A glutamate on a β-strand of the target, a NUDIX domain-containing protein from unclassified Theionarchaea, sits where all three heavy-chain loops of an antibody Fv converge. The verdicts on binding here come from scoring the interfaces of predicted structures, so neither structures nor outcomes are measured.

Target sequence: MRDVVTAVLKRGDKILLVKRGVLVNTFKEKWSCISGRMESTPLESVLKEIYEETGLSSNQVTLVKEGKVLQARGEHIQFRVHPFLFEVNCSEIRLNWENTEYRWVHPEEIGTYETVPRLRETIESVLNEWDLT

Starting Fv: VH: EVQLVESGGGLVQPGGSLRLSCAASGFGEYSPRFHWVRQAPGKGLEWVASINTNSGSTSYADSVKGRFTISADTSKNTAYLQMNSLRAEDTAVYYCARPAQGNGYYISSMAYWGQGTLVTVSS VL: DIQMTQSPSSLSASVGDRVTITCRASQSIDVIVAWYQQKPGKAPKLLIYSNSKLQSGVPSRFSGSRSGTDFTLTISSLQPEDFATYYCQQFDFRKYIYTFGQGTKVEIK

Computed backbone of the complex, before any changes:
């Protein structure tokens, strides 16, 4: 069983999508939310991933919601996904090596992107219409 | 409909122990987080402890660290507060609370409350 | 640690008055605030969460807002059932700590 954290970052009515690079192990060149392996507490892990992948420090984000832990299956590994919703007060993103592009998108537009599997399900586990106002 | 029912309060001497329970029912899509909040007679609200029942993560107010332990039994949808080394200033009504929900849970909020259980610490 | 200073500690008002209660956080960036109403002998009732979101079943005369480190609960036209004590509450997600303000008792003038 492997634990991963996922951050849905919102700014106003948009959320952050990032495009996975060619050097990552899985889902090369697919769009995703900020995600990574849980190495400590879920919150410490997700804040670390946000900083590493976007350059946003913990004082540039505010935790809004914690989501239900989602179960997912790989062929030989089961995953637990720990989703979070954060509000971001800074639009400037500094990507690391893992992602090549980023976009602030309306959730309605997600279908126009080639995404990792179950991205919409993960987003909807922590995001509703009231959060976007 | 949703309910939180606290139990286990009573009279105890200083230095004694009590175990409080909070039974949750009617929460369909579940929230894994329970809070304990107390209110001394005539005083304001004081957060005491929280648990996330899925991860097992806990947090405590400084005033109770080392003396109180929050735990849960997910098969019974019940949270507990083990209170040891009780002091007179622990005298309060103890409430159980859970966050607002809406595709996840608003972690900063306490939307559902029980009616409380009284703990009196007196010689 | 983030501290919440709630003011005033009490106020007197008449039915129909606009009432404003303020909580000031010692730091602005890490704080999300909720507001609660409590009547004697009853559990607290959530009014506002996430600074400004109205809880289901709460009348629209209640509103919440933020300006810098100041968080405000407003009752636009006070009703007889609104005489109660009000609490703000913050969450410090870095430390997983919740803190309530000291309360504001709203009394009939």
């Amino acid at each position: 069983m492997r634990d991963v954290v996922t951050a849905v970052l919102k700014r106003g009515d948009k959320i952050l999508l990032v495009k996975r690079g060619v050097l990552v192990n899985t889902f090369k060149e697919k769009w995703s939310c900020i995600s990574g392996r849980m190495e400590s507490t879920p919150l410490e892990s997700v804040l670390k991933e946000i900083y590493e992948e976007t350059g946003l420090s913990s004082n540039q984000v505010t935790l809004v919601k914690e989501g239900k832990v989602l179960q997912a299956r790989g062929e030989h590994i089961q995953f637990r996904v720990h989703p979070f919703l954060f509000e971001v007060n800074c639009s400037e993103i500094r990507l690391n090596w893992e992602n090549t592009e980023y976009r602030w998108v309306h959730p309605e537009e997600i279908g126009t992107y080639e995404t990792v599997p179950r991205l919409r399900e993960t987003i909807e586990s922590v995001l509703n219409e009231w959060d976007l106002t | 409909e949703v309910q939180l029912v606290e139990s286990g309060g009573g009279l105890v001497q200083p230095g004694g122990s009590l175990r409080l329970s909070c039974a949750a029912s009617g929460f369909g899509e579940y929230s894994p987080r329970f809070h304990w909040v107390r209110q001394a007679p005539g005083k304001g609200l004081e957060w005491v402890a929280s648990i996330n029942t899925n991860s097992g993560s806990t947090s405590y107010a400084d005033s109770v660290k080392g003396r109180f332990t929050i735990s849960a039994d997910t098969s019974k949808n019940t949270a507990y507060l083990q209170m040891n080394s009780l002091r007179a200033e622990d005298t309060a009504v103890y409430y159980c609370a859970r966050p607002a929900q809406g595709n996840g849970y608003y972690i900063s909020s306490m939307a559902y409350w029980g009616q409380g259980t009284l703990v009196t610490v007196s010689s | 640690d983030i501290q919440m200073t709630q003011s005033p500690s009490s106020l007197s008002a008449s039915v129909g008055d606009r009432v404003t209660i303020t909580c000031r956080a010692s730091q602005s960036i890490d704080v999300i605030v909720a507001w609660y109403q409590q009547k004697p002998g009853k559990a607290p009732k959530l009014l506002i969460y996430s600074n400004s979101k109205l809880q289901s079943g709460v009348p629209s005369r209640f509103s919440g807002s933020r300006s810098g480190t100041d968080f405000t609960l407003t009752i636009s036209s006070l009703q007889p059932e609104d005489f109660a004590t009000y609490y703000c509450q913050q969450f410090d997600f870095r430390k997983y700590i919740y803190t309530f303000g000291q309360g504001t008792k709203v009394e009939i003038k």

That glutamate is E66. Target residues carry no prefix, while H: and L: mark the antibody's heavy and light chains, each numbered sequentially. The starting Fv serves as the current lead until a candidate beats it.

What does H:N103S + L:I29V + L:F93Y do?

Prediction: affinity falls sharply. No reliable pose emerges. In the current lead, H:N103 in CDR-H3 hydrogen-bonds to the backbones of E124 and L127, L:F93 in CDR-L3 rests against L47, V61, T62 and L63, and L:I29 only grazes N59. A shorter serine or an added hydroxyl could disturb these contacts, but the effects cannot be separated.

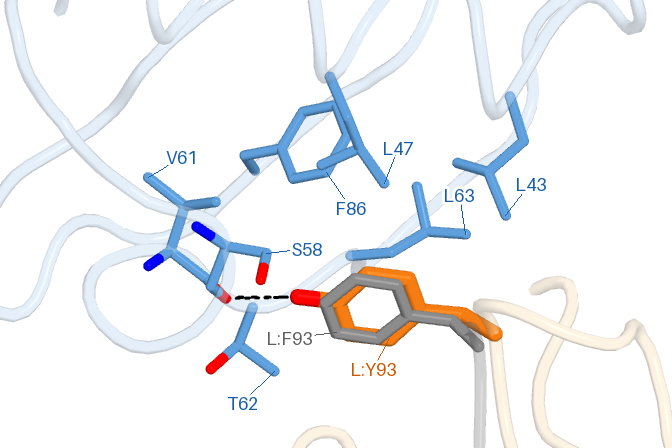
L:F93Y near L47, V61, T62 and L63, with the old side chain gray, the new one orange and target residues blue. Throughout, dashed lines are the polar contacts of just the one model drawn; the text goes by what most predictions agree on, which may be fewer bonds.

How does H:Y105K, in CDR-H3, fare?

Prediction: a large loss, with no dependable pose. The tyrosine lies against E66 and G67 and pairs its backbone with that of E66. Lysine might seem a natural partner for the glutamate, but its positive charge may be unwelcome near K68.

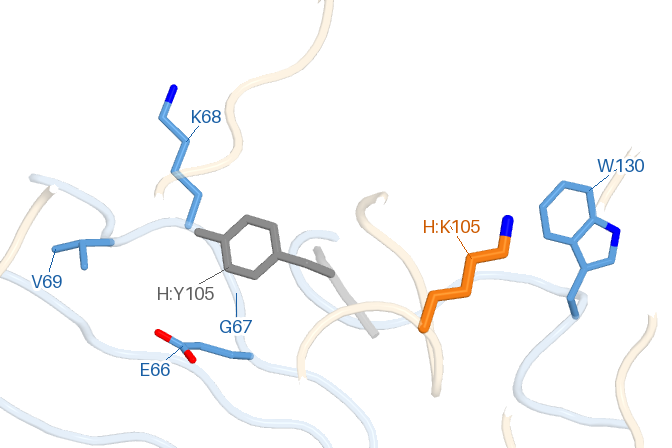
H:Y105K, overlaid on the earlier pose, near E66, G67 and K68.

What about H:N103S + H:G104L?

Prediction: binding is greatly reduced. The complex cannot be placed with confidence. Besides shortening the asparagine, this replaces a glycine whose backbone bonds to that of S125. Leucine may lack the room or flexibility to do likewise.

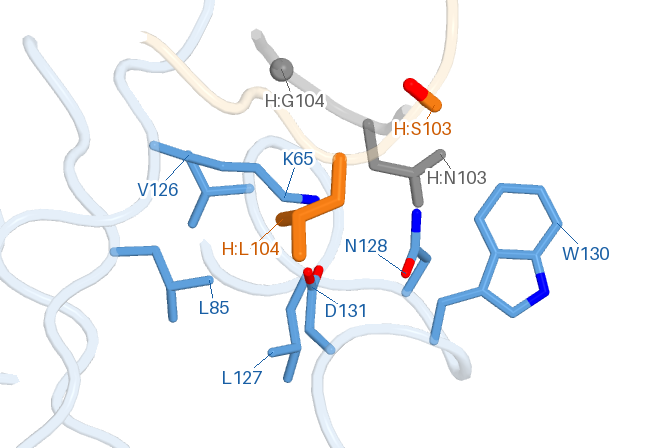
H:N103S + H:G104L, overlaid on the earlier pose, near K65, L127 and N128.

And H:N103S + H:Y106L?

Prediction: affinity drops steeply. The pose is uncertain. H:Y106 covers V64 and K65 and hydrogen-bonds to K65 and D131, which leucine's side chain cannot do. Every candidate with H:N103S has fared badly, though none tests it alone.

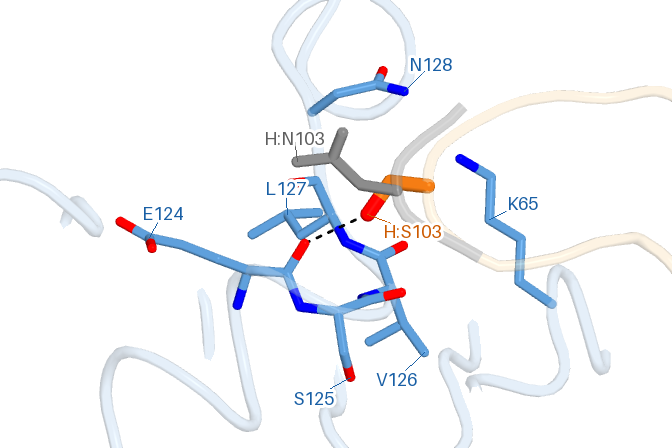
H:N103S near K65, E124, L127 and N128.

What follows from H:G104E + H:Y105I?

Prediction: a large loss, again without a trustworthy pose. Both original residues bind through their backbones, to S125 and E66 respectively. Replacing the glycine and branching its neighbor may distort that arrangement.

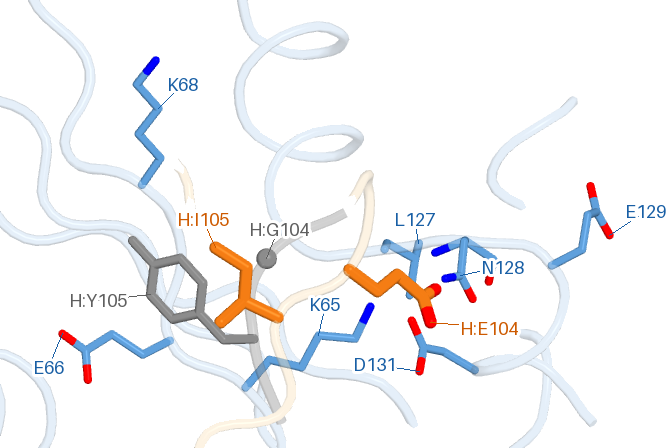
H:G104E + H:Y105I, overlaid on the earlier pose, near K65, E66 and N128.

How does H:G102A + H:N103G compare?

Prediction: binding is reduced. Alanine keeps the backbone bonds to K65 and N128. Glycine keeps its own to K65, but loses the asparagine's contacts with E124, L127 and N128, suggesting that the missing side chain matters.

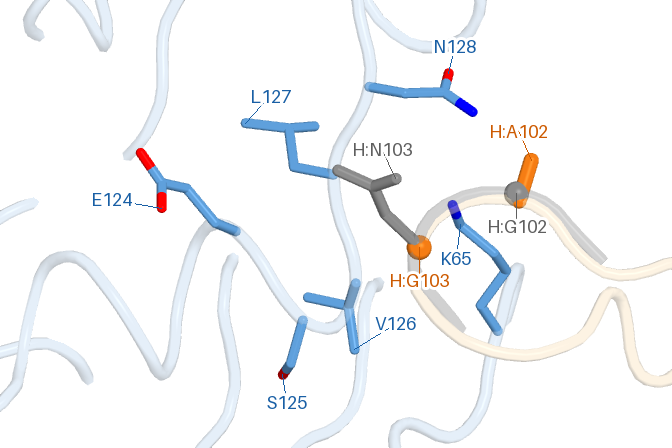
H:G102A + H:N103G near K65, E124, L127 and N128.

What happens with H:N54D + H:S57V + L:I32H?

Prediction: affinity rises, and all three substitutions enter the current lead. In CDR-L1, histidine keeps isoleucine's contact with T62 and adds a hydrogen bond to E87. In CDR-H2, H:D54 loosens contact with V69, and H:V57 loses serine's faint touch on P42. Elsewhere, H:Y105 gains a bond to E66 and L:D30 one to T62, while H:Y106 loses its bond to K65. The histidine is a plausible contributor, but is not isolated.

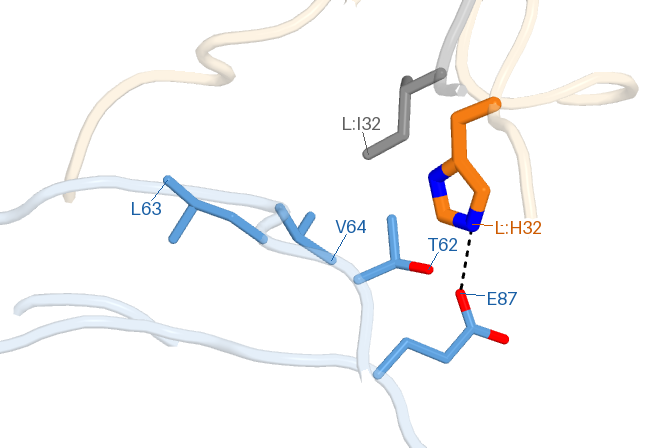
L:I32H near T62, V64 and E87.

What is the effect of H:Y105E + L:D30Q?

Prediction: a large gain, so both are carried forward. H:E105 gives up tyrosine's side-chain contacts with E66 but keeps the backbone pairing. L:Q30 still hydrogen-bonds to N89, though the backbone bond to T62 goes. Meanwhile H:N103 settles against L127 and N128, and L:R94 bonds to N59. These contacts do not readily explain so large a change. Nearby K65 and K68 may favor an acid at H:105, which would fit the lysine result.

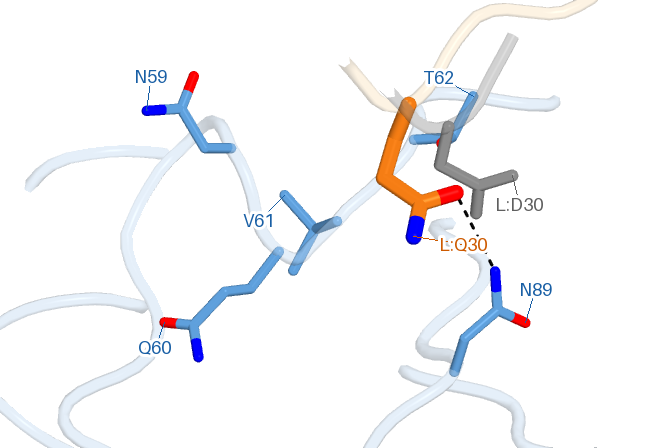
L:D30Q near N59, T62 and N89.

Where does L:I29T + L:L54I leave things?

Prediction: binding is essentially unchanged, and the current lead stays. Threonine loses a glancing contact with N59, and isoleucine in CDR-L2 brushes W130 just as leucine does. Both positions seem peripheral.

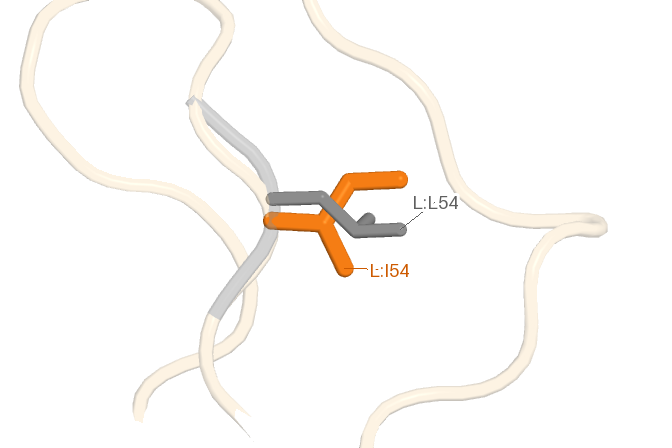
L:L54I, with no target residue near enough to draw.

What comes of H:N52D, in CDR-H2?

Prediction: affinity falls. Asparagine hydrogen-bonds to E66. Aspartate has almost the same shape but lacks the donating amide, and it sets a negative charge beside the glutamate. Repulsion is the likely cost.

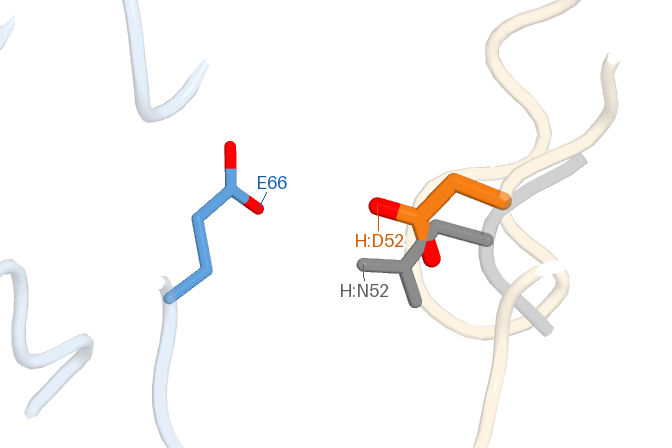
H:N52D beside E66.

How about L:F93R + L:Y96R, both in CDR-L3?

Prediction: the pair diminishes binding. L:R93 reaches the backbones of S58 and V61 and touches L43 and L63, but abandons L47 and T62. L:R96 bonds to T41 in place of tyrosine's contacts with L43 and E66. New hydrogen bonds apparently do not repay the loss of aromatic rings on this largely hydrophobic patch.

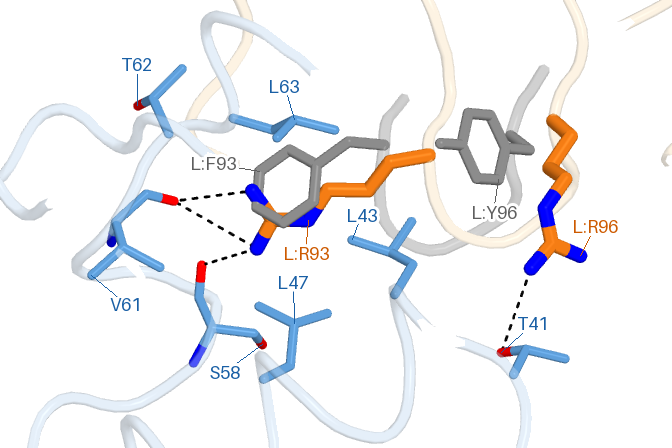
L:F93R + L:Y96R near T41, L43, L47 and L63.

What does H:Y30F, in CDR-H1, change?

Prediction: affinity holds about level, so tyrosine stays. Phenylalanine loses the hydrogen bond to the G67 backbone but still lies against G67 and K68, while H:Y106 regains its bond to K65. The hydroxyl appears dispensable.

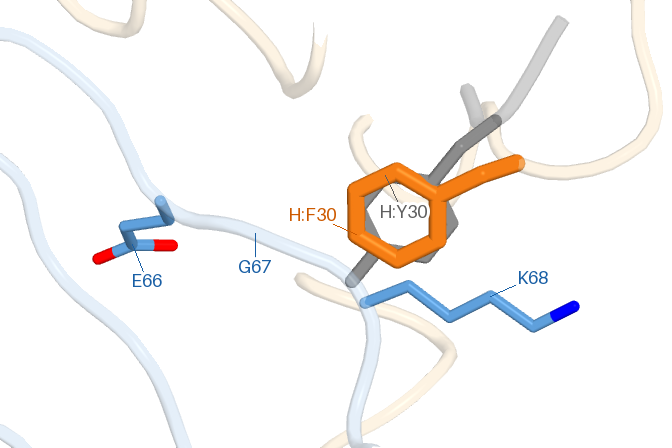
H:Y30F near G67 and K68.

And H:R33Y + L:F93T?

Prediction: binding is greatly reduced. In CDR-H1, a salt bridge to E66 becomes a neutral hydrogen bond. The small L:T93 touches only L43, vacating phenylalanine's patch, and H:I107 loses its backbone pairing with V64. Either substitution could be responsible.

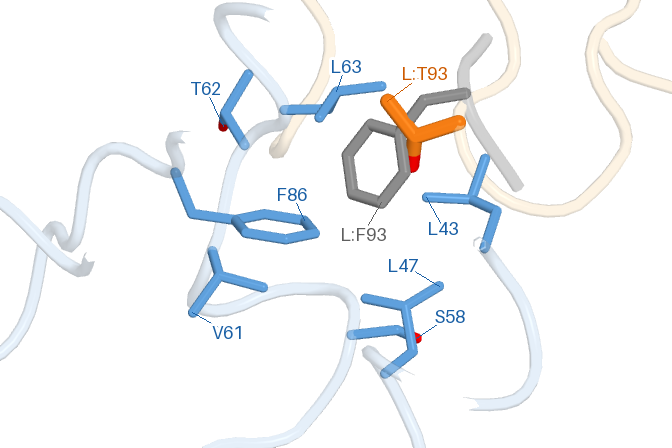
L:F93T near L43, L47, V61 and L63.

What results from L:K53W + L:R94S?

Prediction: a loss. L:K53 in CDR-L2 lies along W130 and bonds to its backbone, whereas tryptophan rests on T133 instead. Serine in CDR-L3 gives up arginine's contacts with S58 and N59 and only skims L43. Long, flexible hydrogen-bond donors seem to suit these edges.

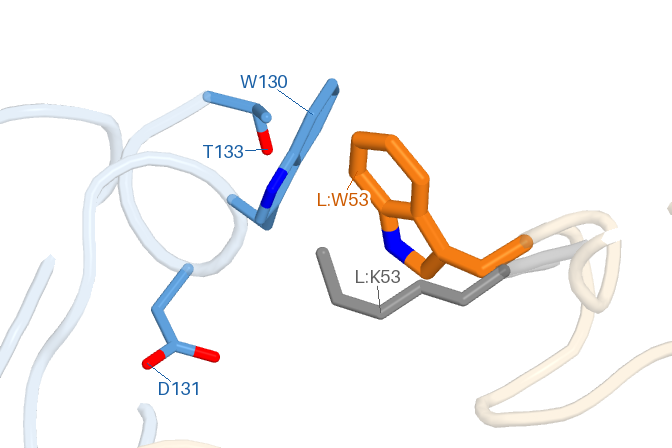
L:K53W near W130, D131 and T133.

How does H:I107V, in CDR-H3, perform?

Prediction: binding is improved, and valine joins the current lead. It keeps the backbone pairing with V64 and the contacts with L63 and E66, and now also nestles against V64 and K65. One carbon fewer may let the loop lie closer to the strand.

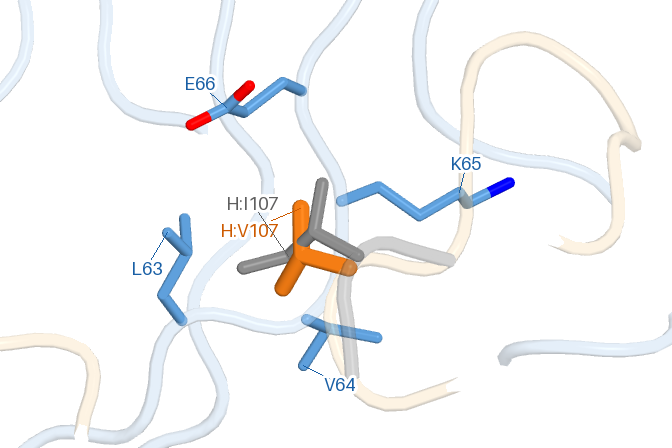
H:I107V beside L63, V64, K65 and E66.

What does H:V107Y do at the same position?

Prediction: affinity falls sharply. Tyrosine gains a hydrogen bond to E66 but loses the backbone pairing with V64 and the close fit against V64 and K65. The H:R33 salt bridge and the L:Y96 bond to E66 also vanish. The ring probably crowds out the glutamate's other partners.

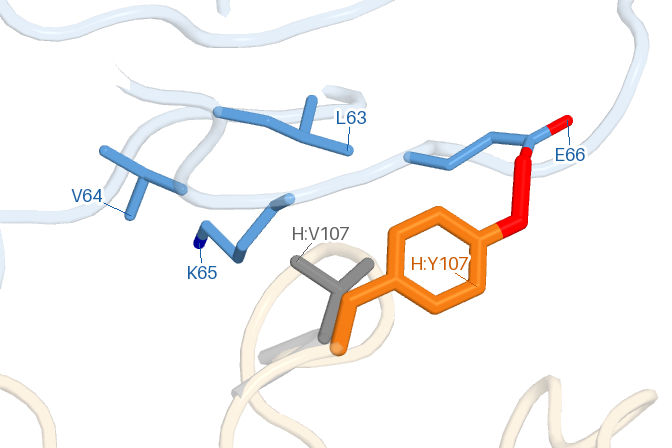
H:V107Y beside L63, V64, K65 and E66.

The best design overall carries H:N54D + H:S57V + H:Y105E + H:I107V + L:D30Q + L:I32H. Its modelled interface is confident, and its predicted binding is far better than that of the starting Fv.

Final Fv: VH: EVQLVESGGGLVQPGGSLRLSCAASGFGEYSPRFHWVRQAPGKGLEWVASINTDSGVTSYADSVKGRFTISADTSKNTAYLQMNSLRAEDTAVYYCARPAQGNGEYVSSMAYWGQGTLVTVSS VL: DIQMTQSPSSLSASVGDRVTITCRASQSIQVHVAWYQQKPGKAPKLLIYSNSKLQSGVPSRFSGSRSGTDFTLTISSLQPEDFATYYCQQFDFRKYIYTFGQGTKVEIK

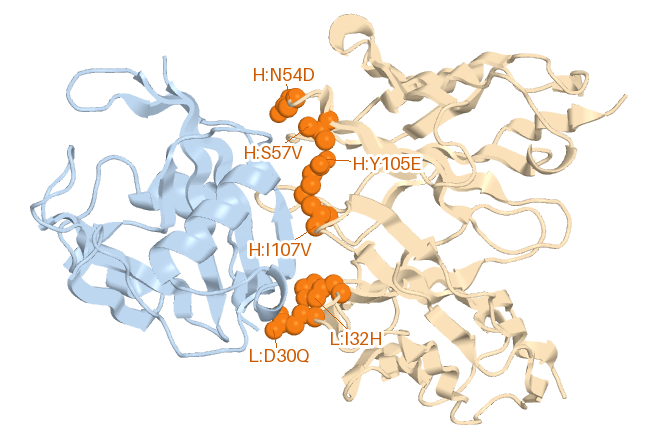
The final complex, with the target pale blue, the binder pale orange and side chains that differ from the start as orange spheres.

The predictions favor a binder that runs CDR-H3 along the strand from L63 to E66, pairing backbones through H:105 and a compact, branched valine at H:107. They favor surrounding E66 with donors: arginine at H:33, asparagine at H:52 and tyrosine at L:96. H:N103, H:G104 and H:Y106 hold the region from E124 to D131, and phenylalanine at L:93 covers the patch around L47 and L63. At the rim, the preferred design has lysine at L:53, arginine at L:94 and histidine at L:32 facing E87, along with H:E105 and L:Q30. Many of these preferences rest on combined substitutions.

The clearest things to avoid, each predicted from a single substitution, are aspartate at H:52, lysine at H:105 and a bulky ring at H:107. With less certainty, the predictions also discourage shortening H:N103, enlarging H:G104 or putting a polar side chain at L:93.